User: The target is the CS1 type fimbrial major subunit from Chromobacterium amazonense.

Target sequence: MTIFNKKTACGAVLLAMCGSTFAASTGKIDFTVQYTKTATFAVKDGTNALAAKTLTLQPVGSTGKVAVTLPLVFESNMGGVNAKLASATNTIAHGGNNIELDVSLAGTKLNATAQKAISTATGILTAHGADLVIASKATVGSVPAGAYSGTVGVTFESEF

Starting binder: SKELQELFIKIVEEIQKVEAQLEKERKEIAKEWVKAFEEAEKLEMEPEERRKYYEKVGKEVEKKVEKDAKKLLKYLKELEEEQKKMEEEAESQ

Advisor: However plausible, all structures and binding effects here are predictions, not measurements.

User: Binder Trp33 hydrogen-bonds to the target's Ala127 backbone and lies against His128 and Gly129, while binder Leu76 touches target Tyr35. Should Trp33Thr with Leu76Glu be considered a downgrade from the starting template?

Advisor: Yes, a large predicted downgrade. Thr33 touches only target Val73, and Glu76 forms a salt bridge with target Lys37. Threonine probably cannot replace the broad indole ring, though neither substitution is isolated.

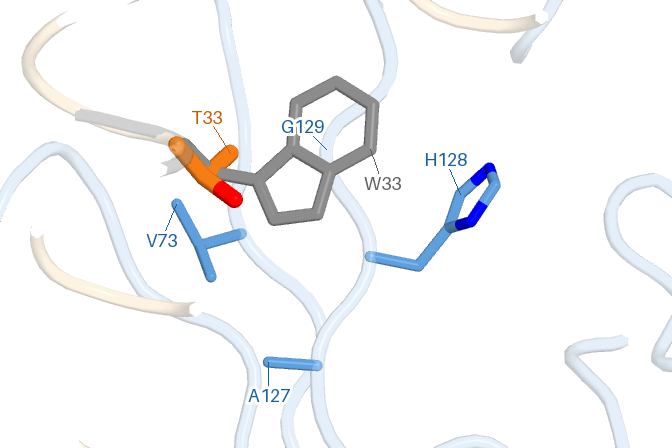
Trp33Thr, old side chain gray and new orange, with target Val73, Ala127, His128 and Gly129 in blue. Each close-up shows one of several predicted models, with close polar atoms joined by dashes; the text follows the consensus of the predictions, so the two can differ.

User: What are Glu19Asp, Leu22Ile, Tyr54Glu and Lys77Arg likely to do to binding? Glu19 hydrogen-bonds to target Tyr35, Tyr54 touches target Asp131, and the others lack steady contacts.

Advisor: Likely nothing, so the template stays. The binder shifts, Asp19 only grazes target Tyr35 and Lys37, and Glu54 sits near the like-charged target Asp131. The original contacts seem dispensable in this combination.

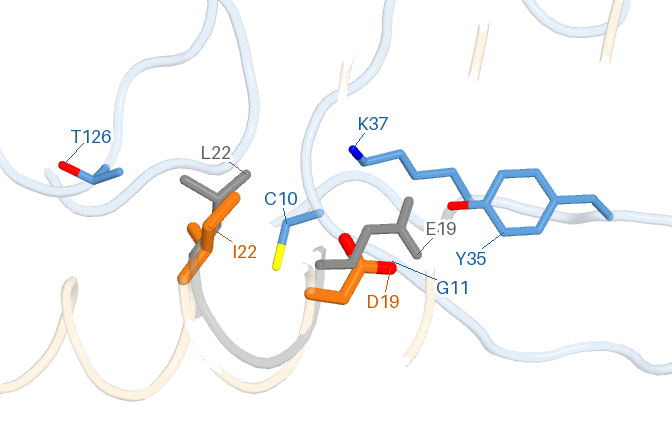
Glu19Asp and Leu22Ile, with target Tyr35, Lys37 and Thr126.

User: What do Ala30Tyr, Trp33Tyr, Val65His and Lys77Trp do to affinity? Besides Trp33's contacts, they affect Ala30's with target Glu75 and Val65's with target Thr126.

Advisor: They sharply reduce predicted affinity, and no reliable binding arrangement emerges. Crowding at position 30 or loss of the indole could be responsible.

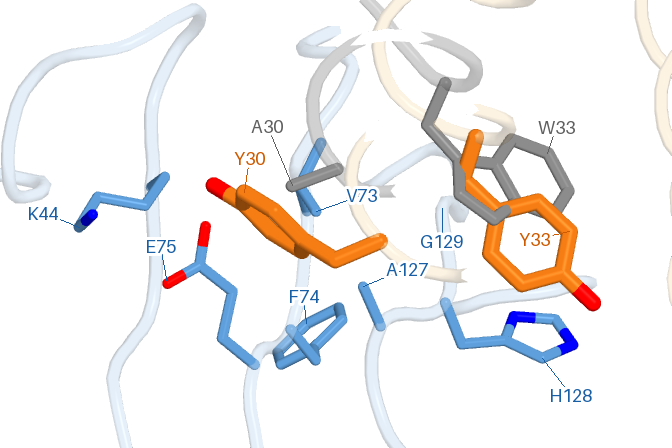
Trp33Tyr and Ala30Tyr overlaid on the template's pose, with target Val73, Glu75 and Ala127.

User: Binder Phe37 nestles against target Pro71, Leu72, Val73 and Gly129, while binder Leu22 has no regular partner. Tag Leu22Asp with Phe37Ala: better, worse or tie.

Advisor: Worse, as modelled. Ala37 keeps only target Pro71, and the binder shifts. Asp22 gains a salt bridge to target Lys6, which apparently cannot make up for the lost aromatic packing.

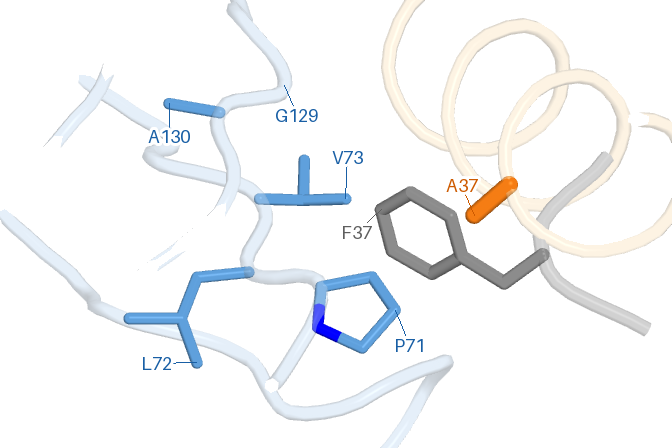
Phe37Ala, with target Pro71, Leu72, Val73 and Gly129.

User: Is the candidate with Leu76Ile and Ala90Met a downgrade? The old residues touch target Tyr35 and Met17, respectively.

Advisor: No, essentially a lateral move in the predictions, and it is not kept. Ile76 leaves target Tyr35, Met90 brushes target Cys18, and binder Leu72 gains target Ile124. Neither original contact appears essential.

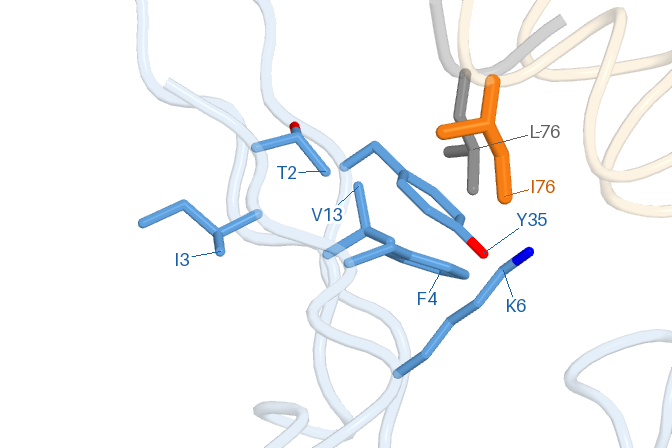
Leu76Ile, with target Phe4 and Tyr35.

User: Binder Ala30 rests against target Glu75, and binder Val34 against target Gly46. What are Ala30Lys and Val34Tyr likely to do to binding?

Advisor: Likely diminish it. Lys30 forms a salt bridge with target Glu75 but also approaches target Lys44, and Tyr34 hydrogen-bonds to the target's Gly46 backbone. Repulsion or added bulk may outweigh the new bonds.

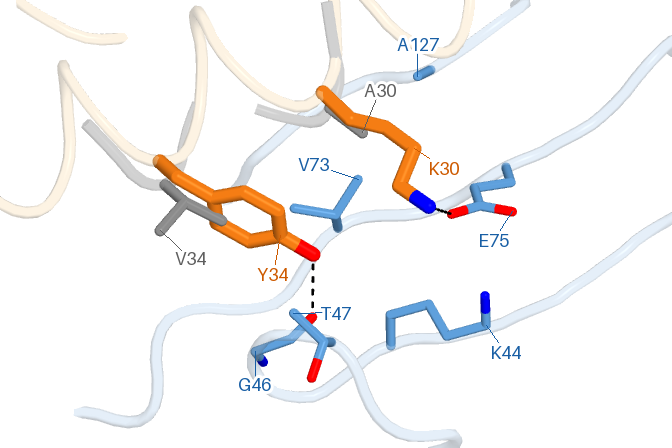
Ala30Lys and Val34Tyr, with target Lys44, Gly46 and Glu75.

User: What do Leu22Tyr and Gln93Ala do to affinity? Leu22 has no lasting contact, while Gln93 touches target Met17 and hydrogen-bonds to target Lys28.

Advisor: They are predicted to reduce it greatly. Ala93 loses both partners, Tyr22 merely skims the target, and binder Phe8, Val65 and Leu76 lose their packing. Accommodating the tyrosine may displace the helices.

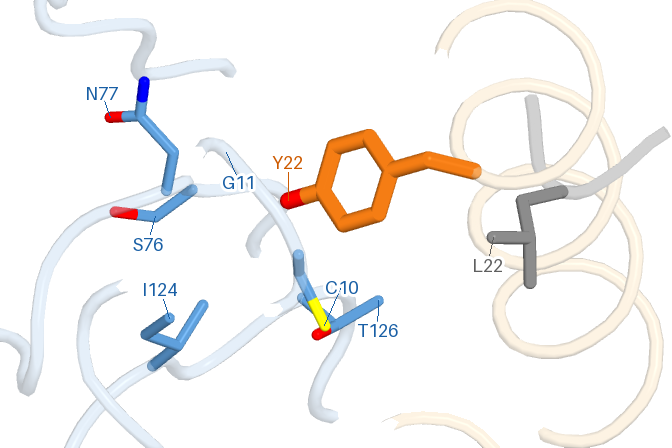
Leu22Tyr, with the template overlaid on the new pose, near target Ser76, Asn77, Ile124 and Thr126.

User: Binder Phe8 sits against target Val33. Tag Phe8His plus Gln93Glu, which again changes the partner of target Met17 and Lys28: better, worse or tie.

Advisor: Far worse, by prediction. The binder cannot be placed dependably, so contacts offer no explanation. A more polar ring may suit the target's valine poorly.

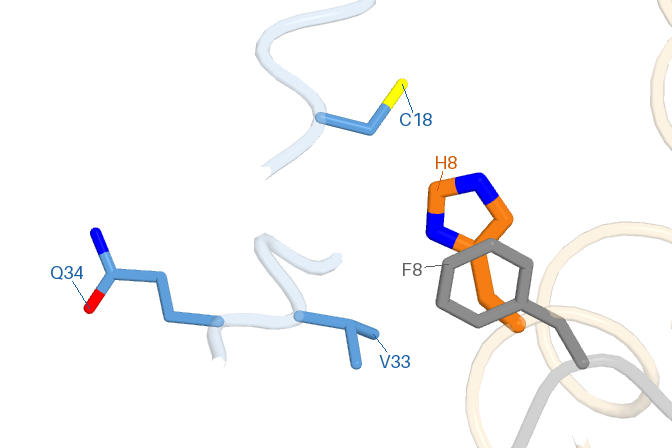
Phe8His, with target Cys18, Val33 and Gln34.

User: Should Ala30Thr with Arg51Gln count as a downgrade? Ala30 touches target Glu75, and Arg51 has no steady partner.

Advisor: No, a predicted upgrade, and this becomes the template. In a shifted pose, Thr30 hydrogen-bonds to target Glu75 and meets target Val73, while Gln51 hardly reaches the target. Threonine's hydroxyl and methyl plausibly suit this mixed polar and nonpolar patch, though its effect is not isolated.

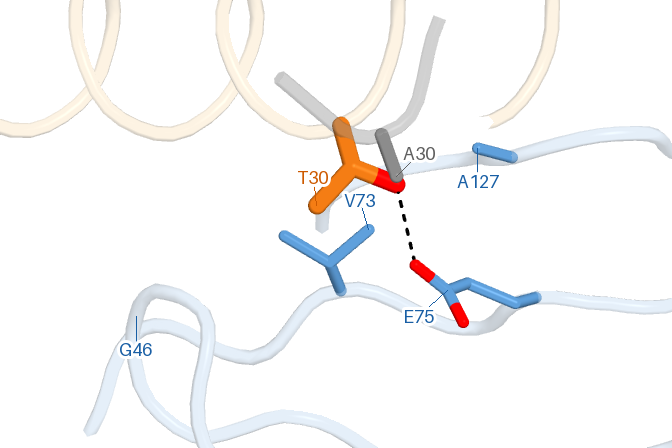
Ala30Thr, with target Val73 and Glu75.

User: What are Phe8Asn, Arg50Val, Leu79Arg and Glu87Arg likely to do to binding? Phe8 touches target Val33 and Gln34, Arg50 pairs with target Asp131, Leu79 meets target Tyr35, and Glu87 is unengaged.

Advisor: Likely diminish it severely, with no trustworthy pose. Removing hydrophobic side chains and a salt-bridging charge together may be too much, but the blame cannot be divided.

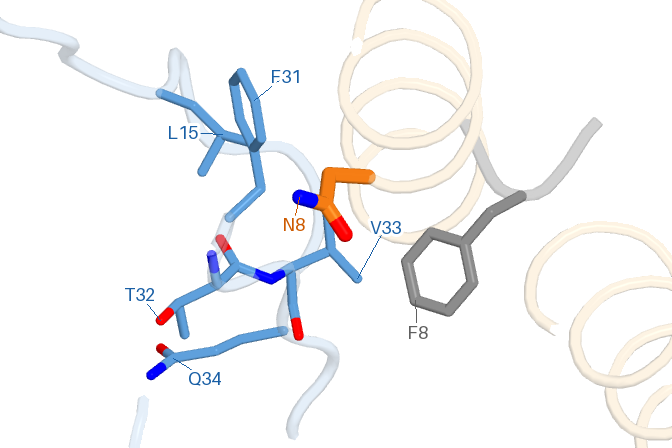
Phe8Asn overlaid on the template's pose, with target Val33 and Gln34.

User: What do Arg26His, Glu62Asn, Glu87Arg and Glu91Arg do to affinity? Arg26 pairs with target Glu75, Glu62 hydrogen-bonds to target Thr120, Ala121 and Thr122, and the others lack partners.

Advisor: They reduce computed affinity. The binder moves, with His26 against target Leu125 and Asn62 bonding to the target's Ala127 backbone. These shorter, largely neutral side chains probably cannot maintain the original polar anchors.

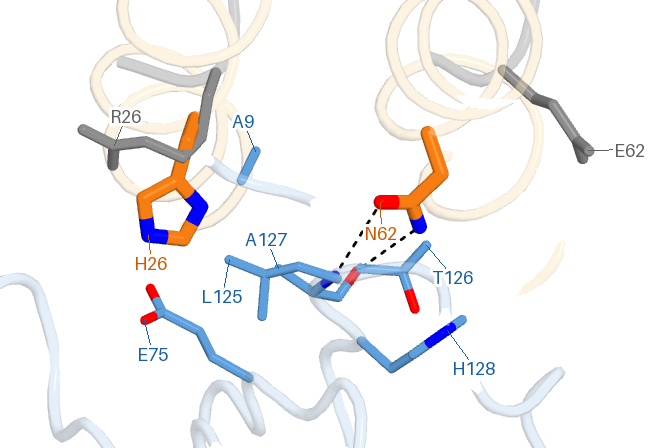
Arg26His and Glu62Asn, with the template overlaid on the new pose, near target Glu75, Leu125 and Ala127.

User: Tag Glu14Gln, Leu43Ala, Tyr53Phe and Val61Asn together: better, worse or tie. Only Val61 even grazes the target, at Ala127.

Advisor: A predicted tie, leaving the template unchanged. None of the new residues holds a target contact, which probably explains the tolerance.

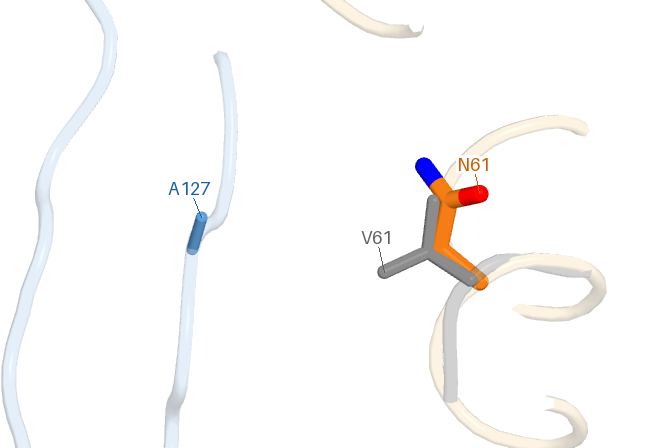
Val61Asn, with target Ala127.

User: Is the candidate with Glu19Ile, Phe37Leu, Gln83Pro and Glu87Ala a downgrade? Glu19 bonds to target Tyr35, Phe37 covers target Pro71 through Val73 and Gly129, and the others are unengaged.

Advisor: Yes, a steep predicted downgrade. Ile19 loses contact, and Leu37 retains only target Pro71, as alanine did. That suggests the ring matters, although proline could also disrupt the binder's second helix.

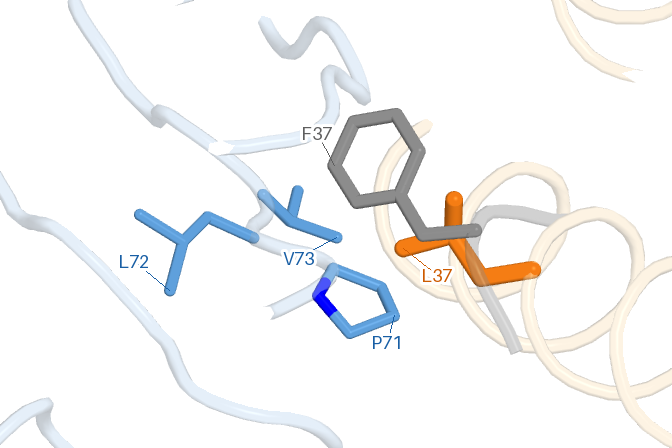
Phe37Leu, with the template overlaid on the new pose, near target Pro71, Leu72 and Val73.

User: What are Glu46Asp, Val65Thr, Leu76Glu and Gln83Ala likely to do to binding? Val65 now just brushes target Thr126, Leu76 touches target Tyr35, and the others lack steady contacts.

Advisor: Likely enhance it, and all four enter the template. Thr65 settles against target Thr126, while Glu76 touches target Phe4 and forms a salt bridge with target Lys37. Binder Arg26 trades its salt bridge for hydrogen bonds to the target's Ser76 and Thr126 backbones. Any of these could contribute. Since Leu76Glu also appears in the first candidate, Trp33Thr looks the likelier culprit there.

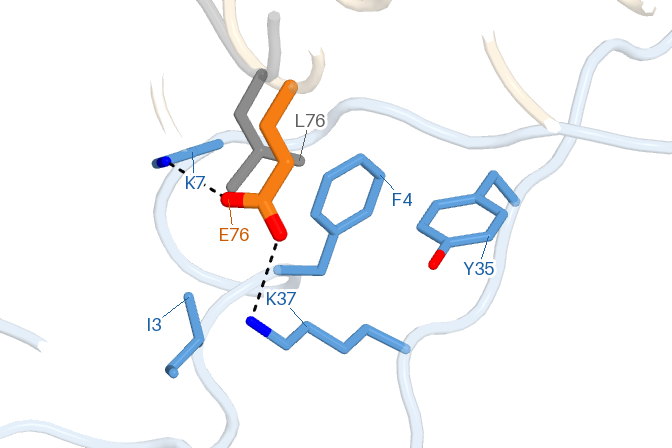
Leu76Glu, with target Phe4, Tyr35 and Lys37.

User: What do Glu62Asp and Glu76Asp do to affinity? Glu62 grips the target loop from Thr120 to Thr122, and Glu76 meets target Phe4 and Lys37.

Advisor: They reduce expected affinity substantially. Asp76 keeps the salt bridge but loses target Phe4, and Asp62 scarcely reaches target Thr120. Both charges are preserved, so side-chain length is the likely issue.

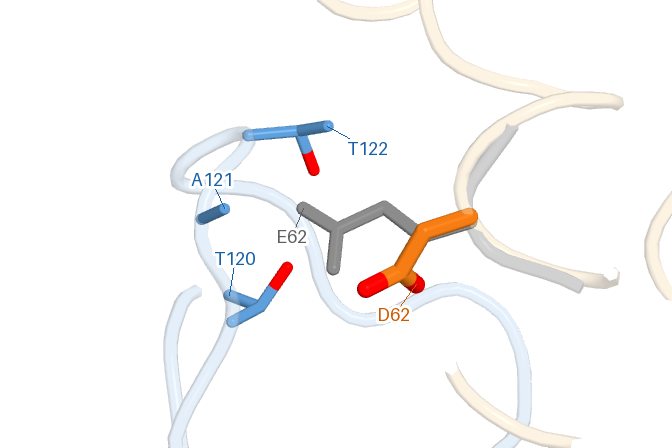
Glu62Asp, with target Thr120, Ala121 and Thr122.

User: Binder Glu19 bonds to target Tyr35 and touches target Lys37, while binder Ala69 meets target Ile124. Tag Glu19Trp with Ala69Ile: better, worse or tie.

Advisor: Much worse, as computed. Trp19 keeps only target Lys37, and binder Ile69 and Leu72 both lose target Ile124 as the pose changes. The earlier Asp19 candidate tolerates losing the hydrogen bond, so added bulk seems the better explanation.

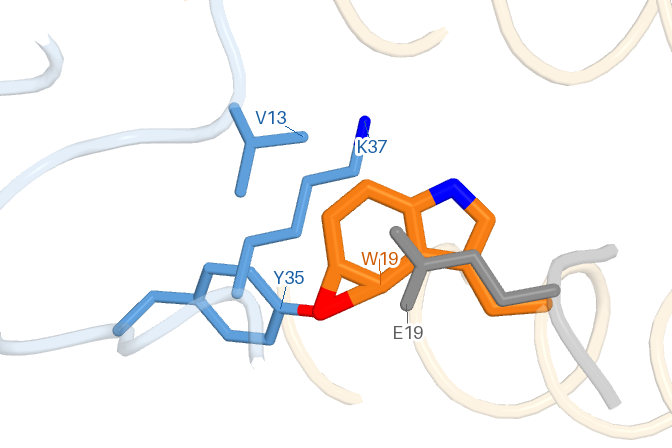
Glu19Trp, with target Val13, Tyr35 and Lys37.

User: Should Gln51Glu, Thr65Val, Glu76Leu and Glu80Gln be considered a downgrade? Gln51 grazes target Ala106, Thr65 touches target Thr126, Glu76 engages target Phe4 and Lys37, and Glu80 has no partner.

Advisor: Yes, a major predicted downgrade. Val65 still touches target Thr126, but Leu76 returns to target Tyr35 without the salt bridge, and binder Arg26 loses its backbone bonds. This suggests that Glu76, Thr65 or both matter, though the accompanying substitutions may contribute.

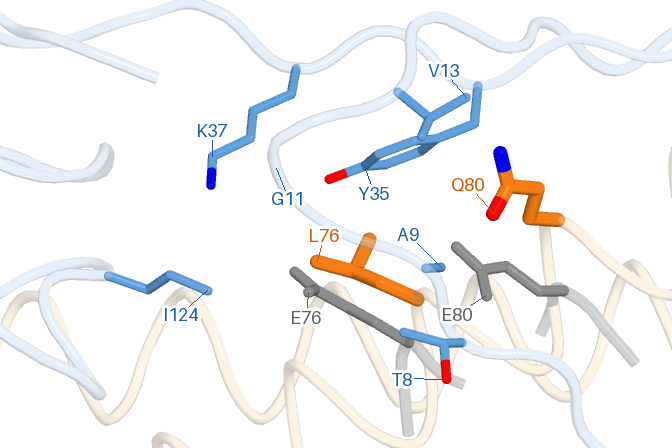
Glu76Leu and Glu80Gln, with target Thr8, Tyr35 and Lys37.

User: Which design is best overall?

Advisor: The template carrying Ala30Thr, Glu46Asp, Arg51Gln, Val65Thr, Leu76Glu and Gln83Ala, which is predicted to bind far better than the starting binder.

Final sequence: SKELQELFIKIVEEIQKVEAQLEKERKEITKEWVKAFEEAEKLEMDPEERQKYYEKVGKEVEKKTEKDAKKLLKYEKELEEEAKKMEEEAESQ

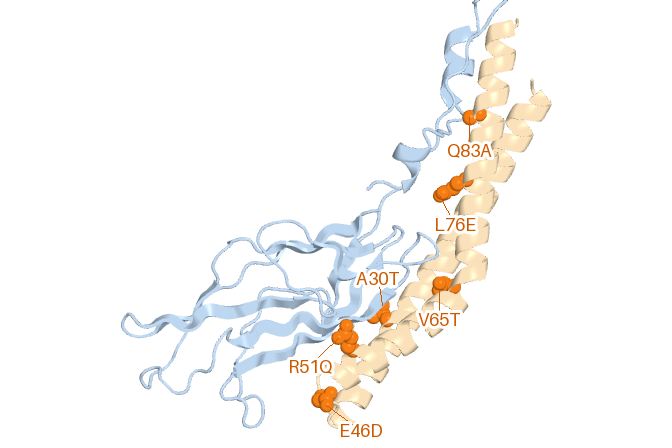
The final complex, target pale blue and binder pale orange, with side chains that differ from the start as orange spheres.

User: What does this target want from a binder?

Advisor: The predictions favor aromatic anchors on the binder's first helix: Phe8 against target Val33, Trp33 along target Ala127 through Gly129, and Phe37 over target Pro71 through Val73. Nearby, they favor a compact Thr30 that can hydrogen-bond to target Glu75, and a long Arg26 that reaches the target backbone.

On the second helix, they favor glutamate's reach and charge at position 62, for the target loop from Thr120 to Thr122, and at position 76, for target Lys37. Binder Arg50 pairs with target Asp131, Thr65 fits target Thr126, small Ala69 meets target Ile124, and Leu79 covers target Phe4 and Tyr35.

They disfavor shrinking the aromatic anchors, shortening those glutamates together, and adding bulky residues at binder positions 19, 22, 30 or 69. A new salt bridge does not guarantee a gain when packing is lost elsewhere. Every candidate combines substitutions, so each preference remains an inference.